# Fitting an antibody Fv to a cyanobacterial response regulator

A tyrosine on one of the target's helices was the landmark of this site, ringed in the starting complex by side chains from the antibody's heavy chain. The target was a response regulator from Cyanophyceae, possibly a single domain of it, and the binder was an Fv. All structures here were computed, and every outcome reflects a prediction about the interface rather than a measured affinity.

Target sequence: MKENCNLQCCLKHPIVLAVDDDEDNLELLTQLLQFVECSFITAEDGETAINLAQQYHPDMILLDMMLPGISGVEVVKSLQKNPRTKDIPIVAVTAITRAECQQRFLEGGCLECVTKPYSIDELENLIRYYLSSKN

Starting Fv: VH: QVQLVQSGAEVKKPGASVKVSCKASGYTSRDYAFGWFRQAPGQGLEWIGDIIPISGFTNYNEIFKGKATMTADTSTNTAYMELSSLRSEDTAVYYCSRLDFSTYEEYWGQGTLVTVSS VL: DIQMTQRPDSLSASVGDRVTMSCKSSQSLDQGNINGDPLTWYQQKPGQPPKLLIYWASRRASGVPDRFSGSGSGTDFTFTISSLQPEDIATYYCQNSYDGIYTFGQGTKVEIK

The two are predicted to dock like this:
Amino acid sequence: MKENCNLQCCLKHPIVLAVDDDEDNLELLTQLLQFVECSFITAEDGETAINLAQQYHPDMILLDMMLPGISGVEVVKSLQKNPRTKDIPIVAVTAITRAECQQRFLEGGCLECVTKPYSIDELENLIRYYLSSKN
Amino acid sequence: QVQLVQSGAEVKKPGASVKVSCKASGYTSRDYAFGWFRQAPGQGLEWIGDIIPISGFTNYNEIFKGKATMTADTSTNTAYMELSSLRSEDTAVYYCSRLDFSTYEEYWGQGTLVTVSS
Amino acid sequence: DIQMTQRPDSLSASVGDRVTMSCKSSQSLDQGNINGDPLTWYQQKPGQPPKLLIYWASRRASGVPDRFSGSGSGTDFTFTISSLQPEDIATYYCQNSYDGIYTFGQGTKVEIK
């Protein structure tokens, strides 16, 4: 088995759930995820995000905290109630300042804050860091 | 209006493979999955797996891993399911479905009868 | 896998009757999801593919008449047709999607007397 597997096919095929209500932001994220060679799923609202997380068990979630309808905070709380999703790393991606994000979202269960606009390199490195820690 | 059209009925011998196609037409969003199911004569429904075409991600029922292979072609809006090493127990109507994740609108193909007989 | 048991296997009723059937899962479907439990009801008429009627245990799909409803949680779910119509002759299936694994009940066949 190991002898016939190229490096990418032997790696766990990580799944990243990207959540943002803006189509252009999602397109940018999916292009980045394709470049990083992750599998991905997308959602445009919090209700869908919760459903997909519980259905597909992503290895990481990139969550816009400013969603219409149910908020990113409510998404995090819902996922933390389920033992099968509570340990999924959630990175808050948001337009508010880093200090405000830390005050509002890290105590709510997010592992990290990424402030829009973000550097593509910084987000790529963060994704690779959290996905590699699941080896 | 979304419409799913599957390929025609097939008759196969044991040990052969079959590839069923499912073409979607009509206006669609980007966030959806194709699902594959089967229904043996006089029996209930059995899930085979689903595929998310935009990323290529697949999720298989454990009993079909290694037996079913799902693929999708976004340029033609077509999903495929190939079933290998056919046995008589694989005789069934095979269905595809398409679920929009945000609206929960779900459409089904007309079904494809696959008959496996020696 | 979670086993889904439907009751009754079949029933016969008159037009206008209230029809009720049950679906029981071998373990709780409660995932802590604010949307509800992942329990779906399908209608399948002879020679046709299934049609989604109810999702998240109690939400009606678009275009589904008000006479169809679902309720229940955990392990016990109920599907009701408040006033049976001739076009409702079909087999009704419950299906769970807990943890993304889909399992169907054996179905309840509904006939008109």

Numbering runs sequentially along each chain, with no antibody scheme applied. Binder residues are marked heavy or light, and unmarked residues belong to the target.

The tyrosine was Y56. CDR-H2 lay against it and against the strand residues I15, F40 and I41, while CDR-L1 followed the helix from E47 to Q54. Salt bridges joined heavy R30 to E27, light R59 to E47 and light D99 to R84. Each mutant was built on the current lead and compared with it, beginning with the starting Fv.

## 1. Heavy F57->L

Heavy F57, in CDR-H2, packed against I15, S39 and Y56. For the leucine variant, the interface was predicted to bind better, and it became the current lead.

Heavy L57 kept I15 and Y56 but let go of S39, and heavy F101 also lost touch with Y56. Lost contacts hardly explain a gain, though a smaller, more flexible hydrophobic side chain may have fitted this patch more comfortably.

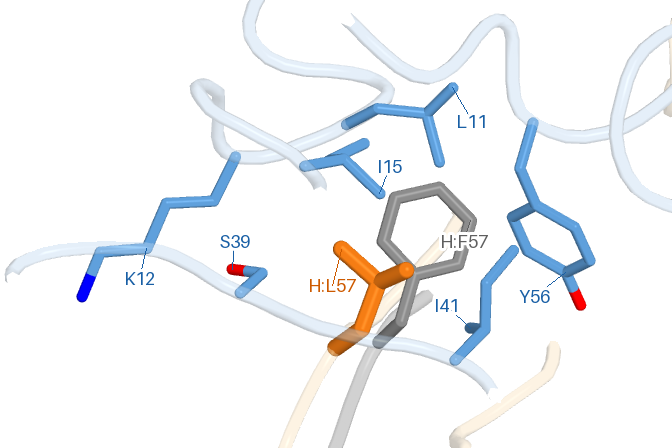
Heavy F57->L near target I15, S39, I41 and Y56, with the old side chain in gray, the new one in orange and target residues in blue. The close-ups each come from a single predicted structure, whose polar contacts are dashed; the text follows the consensus of the predictions, so the two can differ.

## 2. Heavy F101->L + light I34->L

Heavy F101, in CDR-H3, rested on L52, and light I34, in CDR-L1, on I50, I70 and S78. The computed consequence for complex formation was a large loss.

Heavy L101 still reached L52 and made a backbone hydrogen bond to T48. Light L34 traded I70 for E74, and heavy I54 came away from F40. Both substitutions preserved hydrophobicity, so shape probably mattered, but their effects could not be separated.

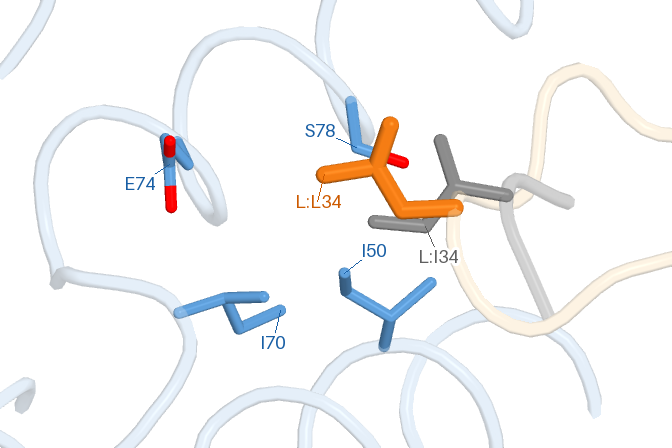
Light I34->L among target I50, I70, E74 and S78.

## 3. Heavy R30->K + light D99->P

Heavy R30, in CDR-H1, lay against L26 and paired with E27, while light D99, in CDR-L3, paired with R84. In silico, the two substitutions lowered affinity.

Heavy K30 retained the salt bridge without the L26 contact. Light P99 leaned on Q55 but had no charge to offer R84, and heavy L57 picked up I41. The missing ion pair was a plausible cause, although this mutant alone could not establish it.

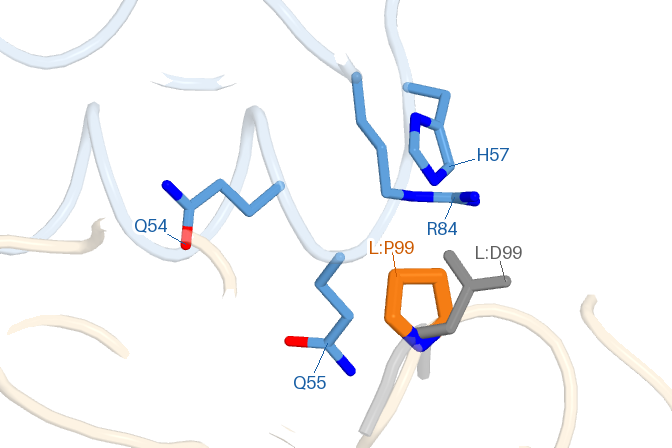
Light D99->P beside target Q55, H57 and R84.

## 4. Light N33->D + light D99->G + light Y102->W

Light N33 hydrogen-bonded to N51 and Q54, also packing on the latter. Light D99 held R84, and light Y102 hydrogen-bonded to Q55. This variant was predicted to bind far worse.

No reliable pose emerged, so there were no new contacts to read. The mutant had removed a salt-bridging carboxylate and a hydroxyl while putting charge against a neutral patch of helix, and any of these could have contributed.

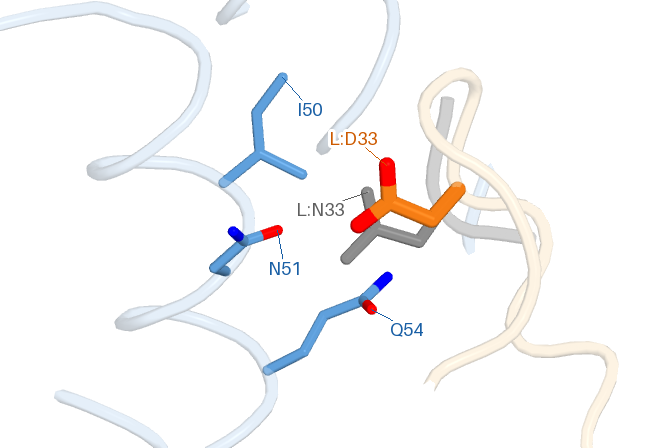
Light N33->D, superposed on the lead's pose, with target I50, N51 and Q54.

## 5. Heavy Y104->R

Heavy Y104, in CDR-H3, only grazed N51. The modelled effect of arginine on complex formation was a large loss, with no dependable placement of the Fv.

So faint a contact did not account for that. The tyrosine may have supported the loop or the meeting of the heavy and light domains, a role that a flexible, charged side chain could fill poorly.

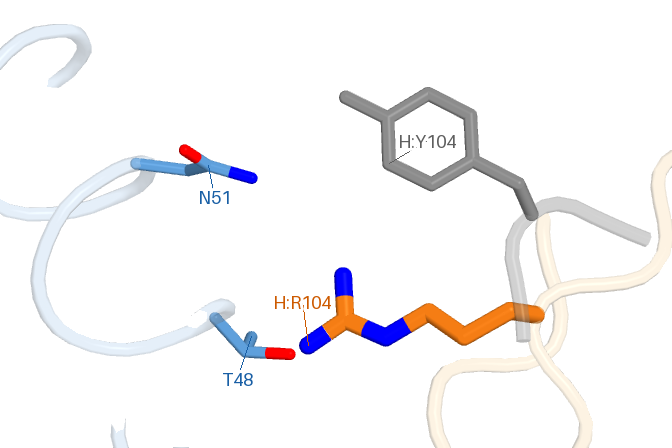
Heavy Y104->R, laid onto the lead's pose, near target T48 and N51.

## 6. Heavy F101->D + light N35->Y

Heavy F101 covered L52. Light N35, in CDR-L1, packed on E47 and hydrogen-bonded to its backbone and to N51. In the calculation, this pair sharply reduced affinity and left the pose uncertain.

A carboxylate is a poor partner for leucine, and a tyrosine ring may have crowded the helix. Either could have been responsible.

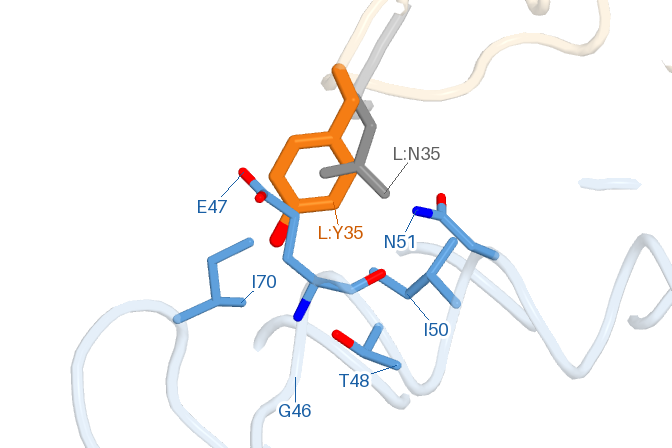
Light N35->Y, overlaid on the lead's pose, with target E47, T48, I50 and N51.

## 7. Light N35->T

Here the asparagine, with its hydrogen bonds to the E47 backbone and N51, was changed alone. The threonine variant was predicted to bind about as well as the current lead, which stayed in place.

Light T35 still packed on E47 but made neither hydrogen bond, and light Q31 gained packing against Q54. The amide's bonds were apparently worth little overall, perhaps because they only replaced bonds to water.

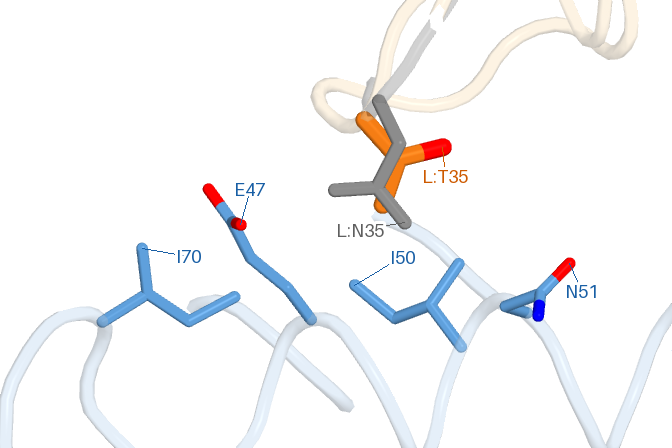
Light N35->T next to target E47, I50 and N51.

## 8. Heavy S55->R + heavy T58->S + heavy S102->H

Heavy S55 sat against F40 and hydrogen-bonded to its backbone. Heavy T58 merely brushed C10 and L11, as heavy S102 did D45 and T48. The predicted consequence for the complex was a severe loss.

The Fv could not be placed with confidence. Arginine may have been too large for a serine's niche against the strand, but the added bulk of histidine in CDR-H3 was another candidate.

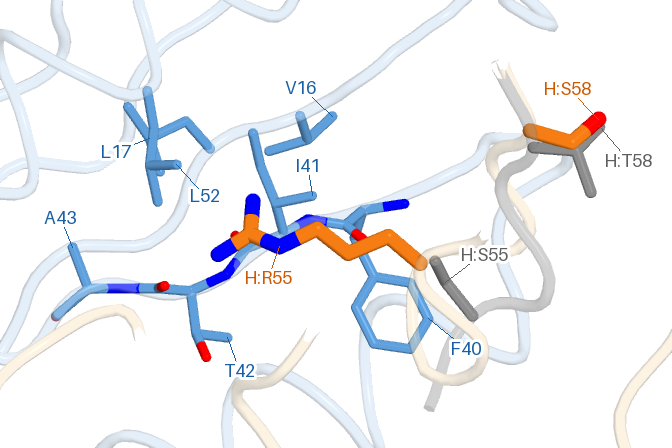
Heavy S55->R + heavy T58->S, superposed on the lead's pose, with target F40, I41 and T42.

## 9. Heavy Y104->W + light Q31->Y

Heavy Y104 lay just within reach of N51, and the backbone of light Q31 hydrogen-bonded to Q54 and N82. In silico, the pair weakened binding.

Heavy W104 remained marginal to the interface. Light Y31 packed on N82, but both backbone bonds were gone. Since tyrosine has the same backbone groups, the loop had probably shifted, though either substitution might have carried the cost.

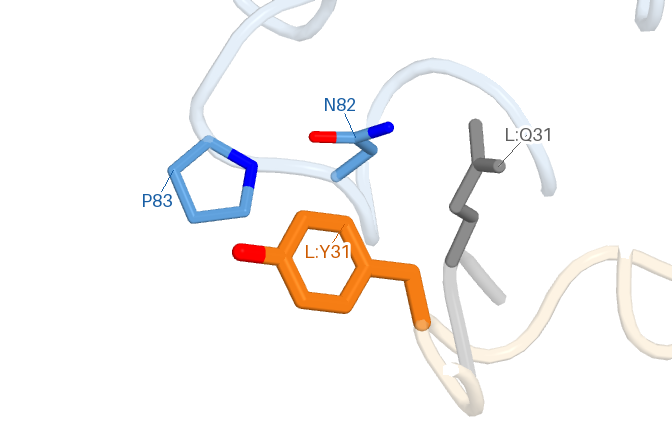
Light Q31->Y near target N82 and P83, with the previous binder laid onto the mutant's pose.

## 10. Heavy L57->R + heavy N59->G + heavy F101->L

Heavy L57 contacted I15 and Y56, heavy N59 contacted L11, and heavy F101 contacted L52. This variant was expected to bind much more weakly, and it yielded no trustworthy pose.

All three substitutions disturbed packing on hydrophobic residues, and arginine brought charge to the I15 patch. Heavy F101 had now been replaced repeatedly in poor mutants, which was suggestive, but never on its own.

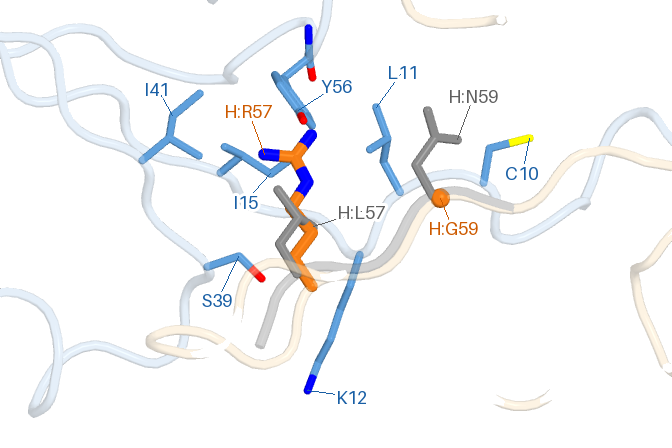
Heavy L57->R + heavy N59->G, laid onto the lead's pose, near target L11, I15 and Y56.

## 11. Heavy R30->K

The arginine that touched L26 and paired with E27 was now changed by itself. The computed effect on complex formation was essentially nil, and the current lead was retained.

Heavy K30 again kept the salt bridge and gave up L26, so either positive side chain seemed sufficient. By inference, the loss in mutant 3 came mainly from light D99->P, through the broken R84 pairing or proline's constraint on the loop.

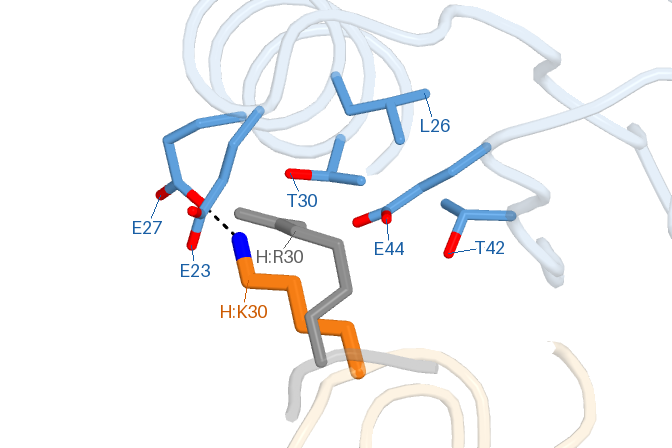
Heavy R30->K facing target E23, L26, E27 and T30.

## 12. Heavy N59->T + light Q31->Y + light N35->D

Heavy N59 packed on L11, light Q31 bonded through its backbone to Q54 and N82, and light N35 engaged E47 and N51. In the model, these substitutions greatly lowered affinity, and no convincing pose remained.

Aspartate at light 35 would have sat beside the like-charged E47. Light Q31->Y had also appeared in an earlier loss, however, so repulsion was only one possible explanation.

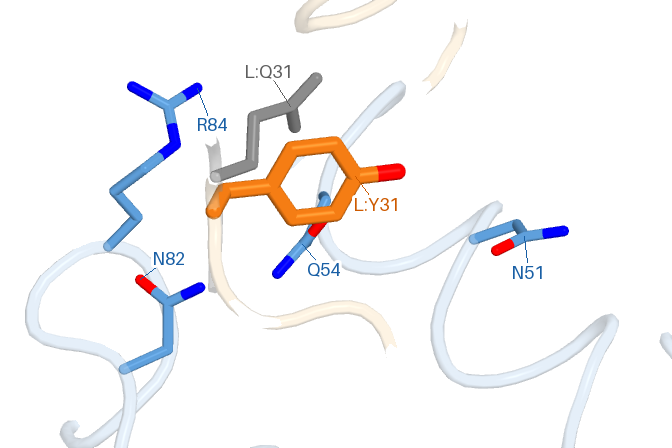
Light Q31->Y, overlaid on the lead's pose, with target Q54, N82 and R84.

## 13. Heavy D31->S + light Y98->L

Heavy D31 packed on and hydrogen-bonded to T42, with its carboxylate close to E44. Light Y98 scarcely reached R84. This variant was predicted to bind better and became the current lead, with both substitutions carried forward.

Heavy S31 hydrogen-bonded to the T42 backbone, light L98 stayed peripheral, and heavy L57 gained I41. Relief of repulsion from E44 was the most natural reading, although a contribution from light L98 could not be excluded.

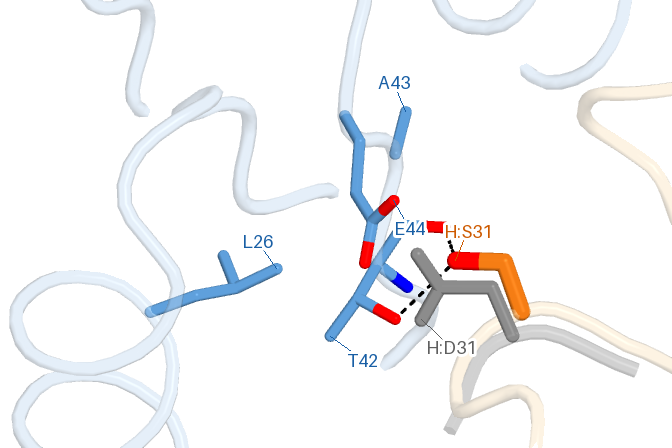
Heavy D31->S beside target T42, A43 and E44.

## 14. Heavy Y27->R + light N33->G + light N35->L

Heavy Y27 had no persistent target contact. Light N33 hydrogen-bonded to N51 and Q54 and packed on Q54, while light N35 both packed on and hydrogen-bonded to E47 and N51. The predicted consequence for complex formation was a gain, and the mutant became the current lead.

Heavy R27 likewise made no lasting contact, and light G33 only skimmed S78 and K81. Light L35 spread across E47, I50 and N51. Light I34 gained I70 and a backbone hydrogen bond to S78, while light Q31 gained packing on Q54 and lost its bond to N82. Heavy L57 released I41.

Glycine may have let CDR-L1 settle so that nonpolar packing replaced the amide hydrogen bonds. That would agree with mutant 7, but none of the three substitutions was tested alone.

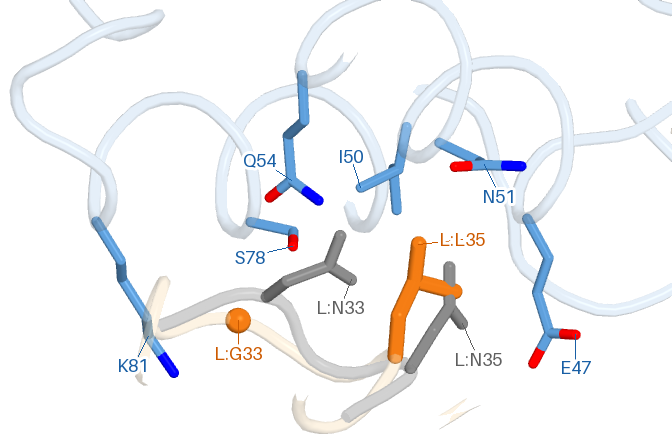
Light N35->L + light N33->G with target E47, I50, N51, Q54 and S78.

## The final design

Mutant 14 was the best overall, with a confidently modelled interface and far better predicted binding than the starting Fv. It carried heavy Y27->R + heavy D31->S + heavy F57->L + light N33->G + light N35->L + light Y98->L.

Final Fv: VH: QVQLVQSGAEVKKPGASVKVSCKASGRTSRSYAFGWFRQAPGQGLEWIGDIIPISGLTNYNEIFKGKATMTADTSTNTAYMELSSLRSEDTAVYYCSRLDFSTYEEYWGQGTLVTVSS VL: DIQMTQRPDSLSASVGDRVTMSCKSSQSLDQGGILGDPLTWYQQKPGQPPKLLIYWASRRASGVPDRFSGSGSGTDFTFTISSLQPEDIATYYCQNSLDGIYTFGQGTKVEIK

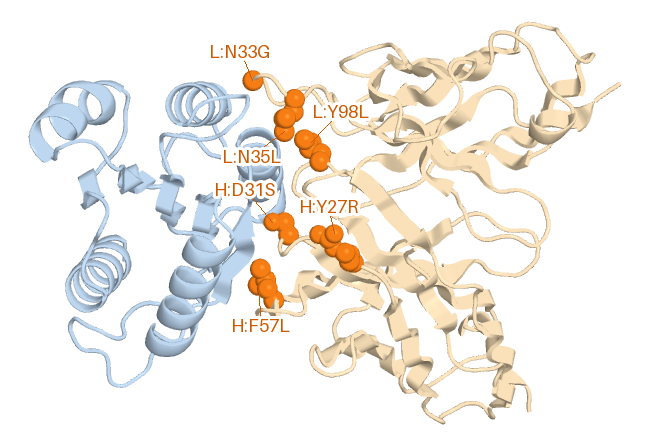
The whole final complex, with the target in pale blue, the binder in pale orange and side chains that differ from the start as orange spheres.

## What this target wants from a binder

The predictions favored hydrophobic cover on two patches. Around Y56, heavy I52, I54 and L57 covered the tyrosine, I15, F40 and I41 between them, with heavy F101 on L52. Leucine outperformed phenylalanine at heavy 57. On the second patch, light I34 and L35 covered I50 and I70 and reached along the helix, next to a glycine at light 33. The asparagine hydrogen bonds there proved dispensable.

They also favored complementary charge at the edges: arginine or lysine at heavy 30 for E27, and aspartate at light 99 for R84. Small neutral serines at heavy 31 and 55 suited the strand backbone at T42 and F40. Heavy D50 on Y56 and light R59 on E47 persisted but were never varied.

The clearest thing to avoid was arginine at heavy 104, despite that position's slight contact. With less certainty, because the substitutions came in groups, the predictions argued against acids beside E44 or E47, charge on the hydrophobic patches, bulky side chains at heavy 55 or light 31, and replacing heavy F101 or light I34.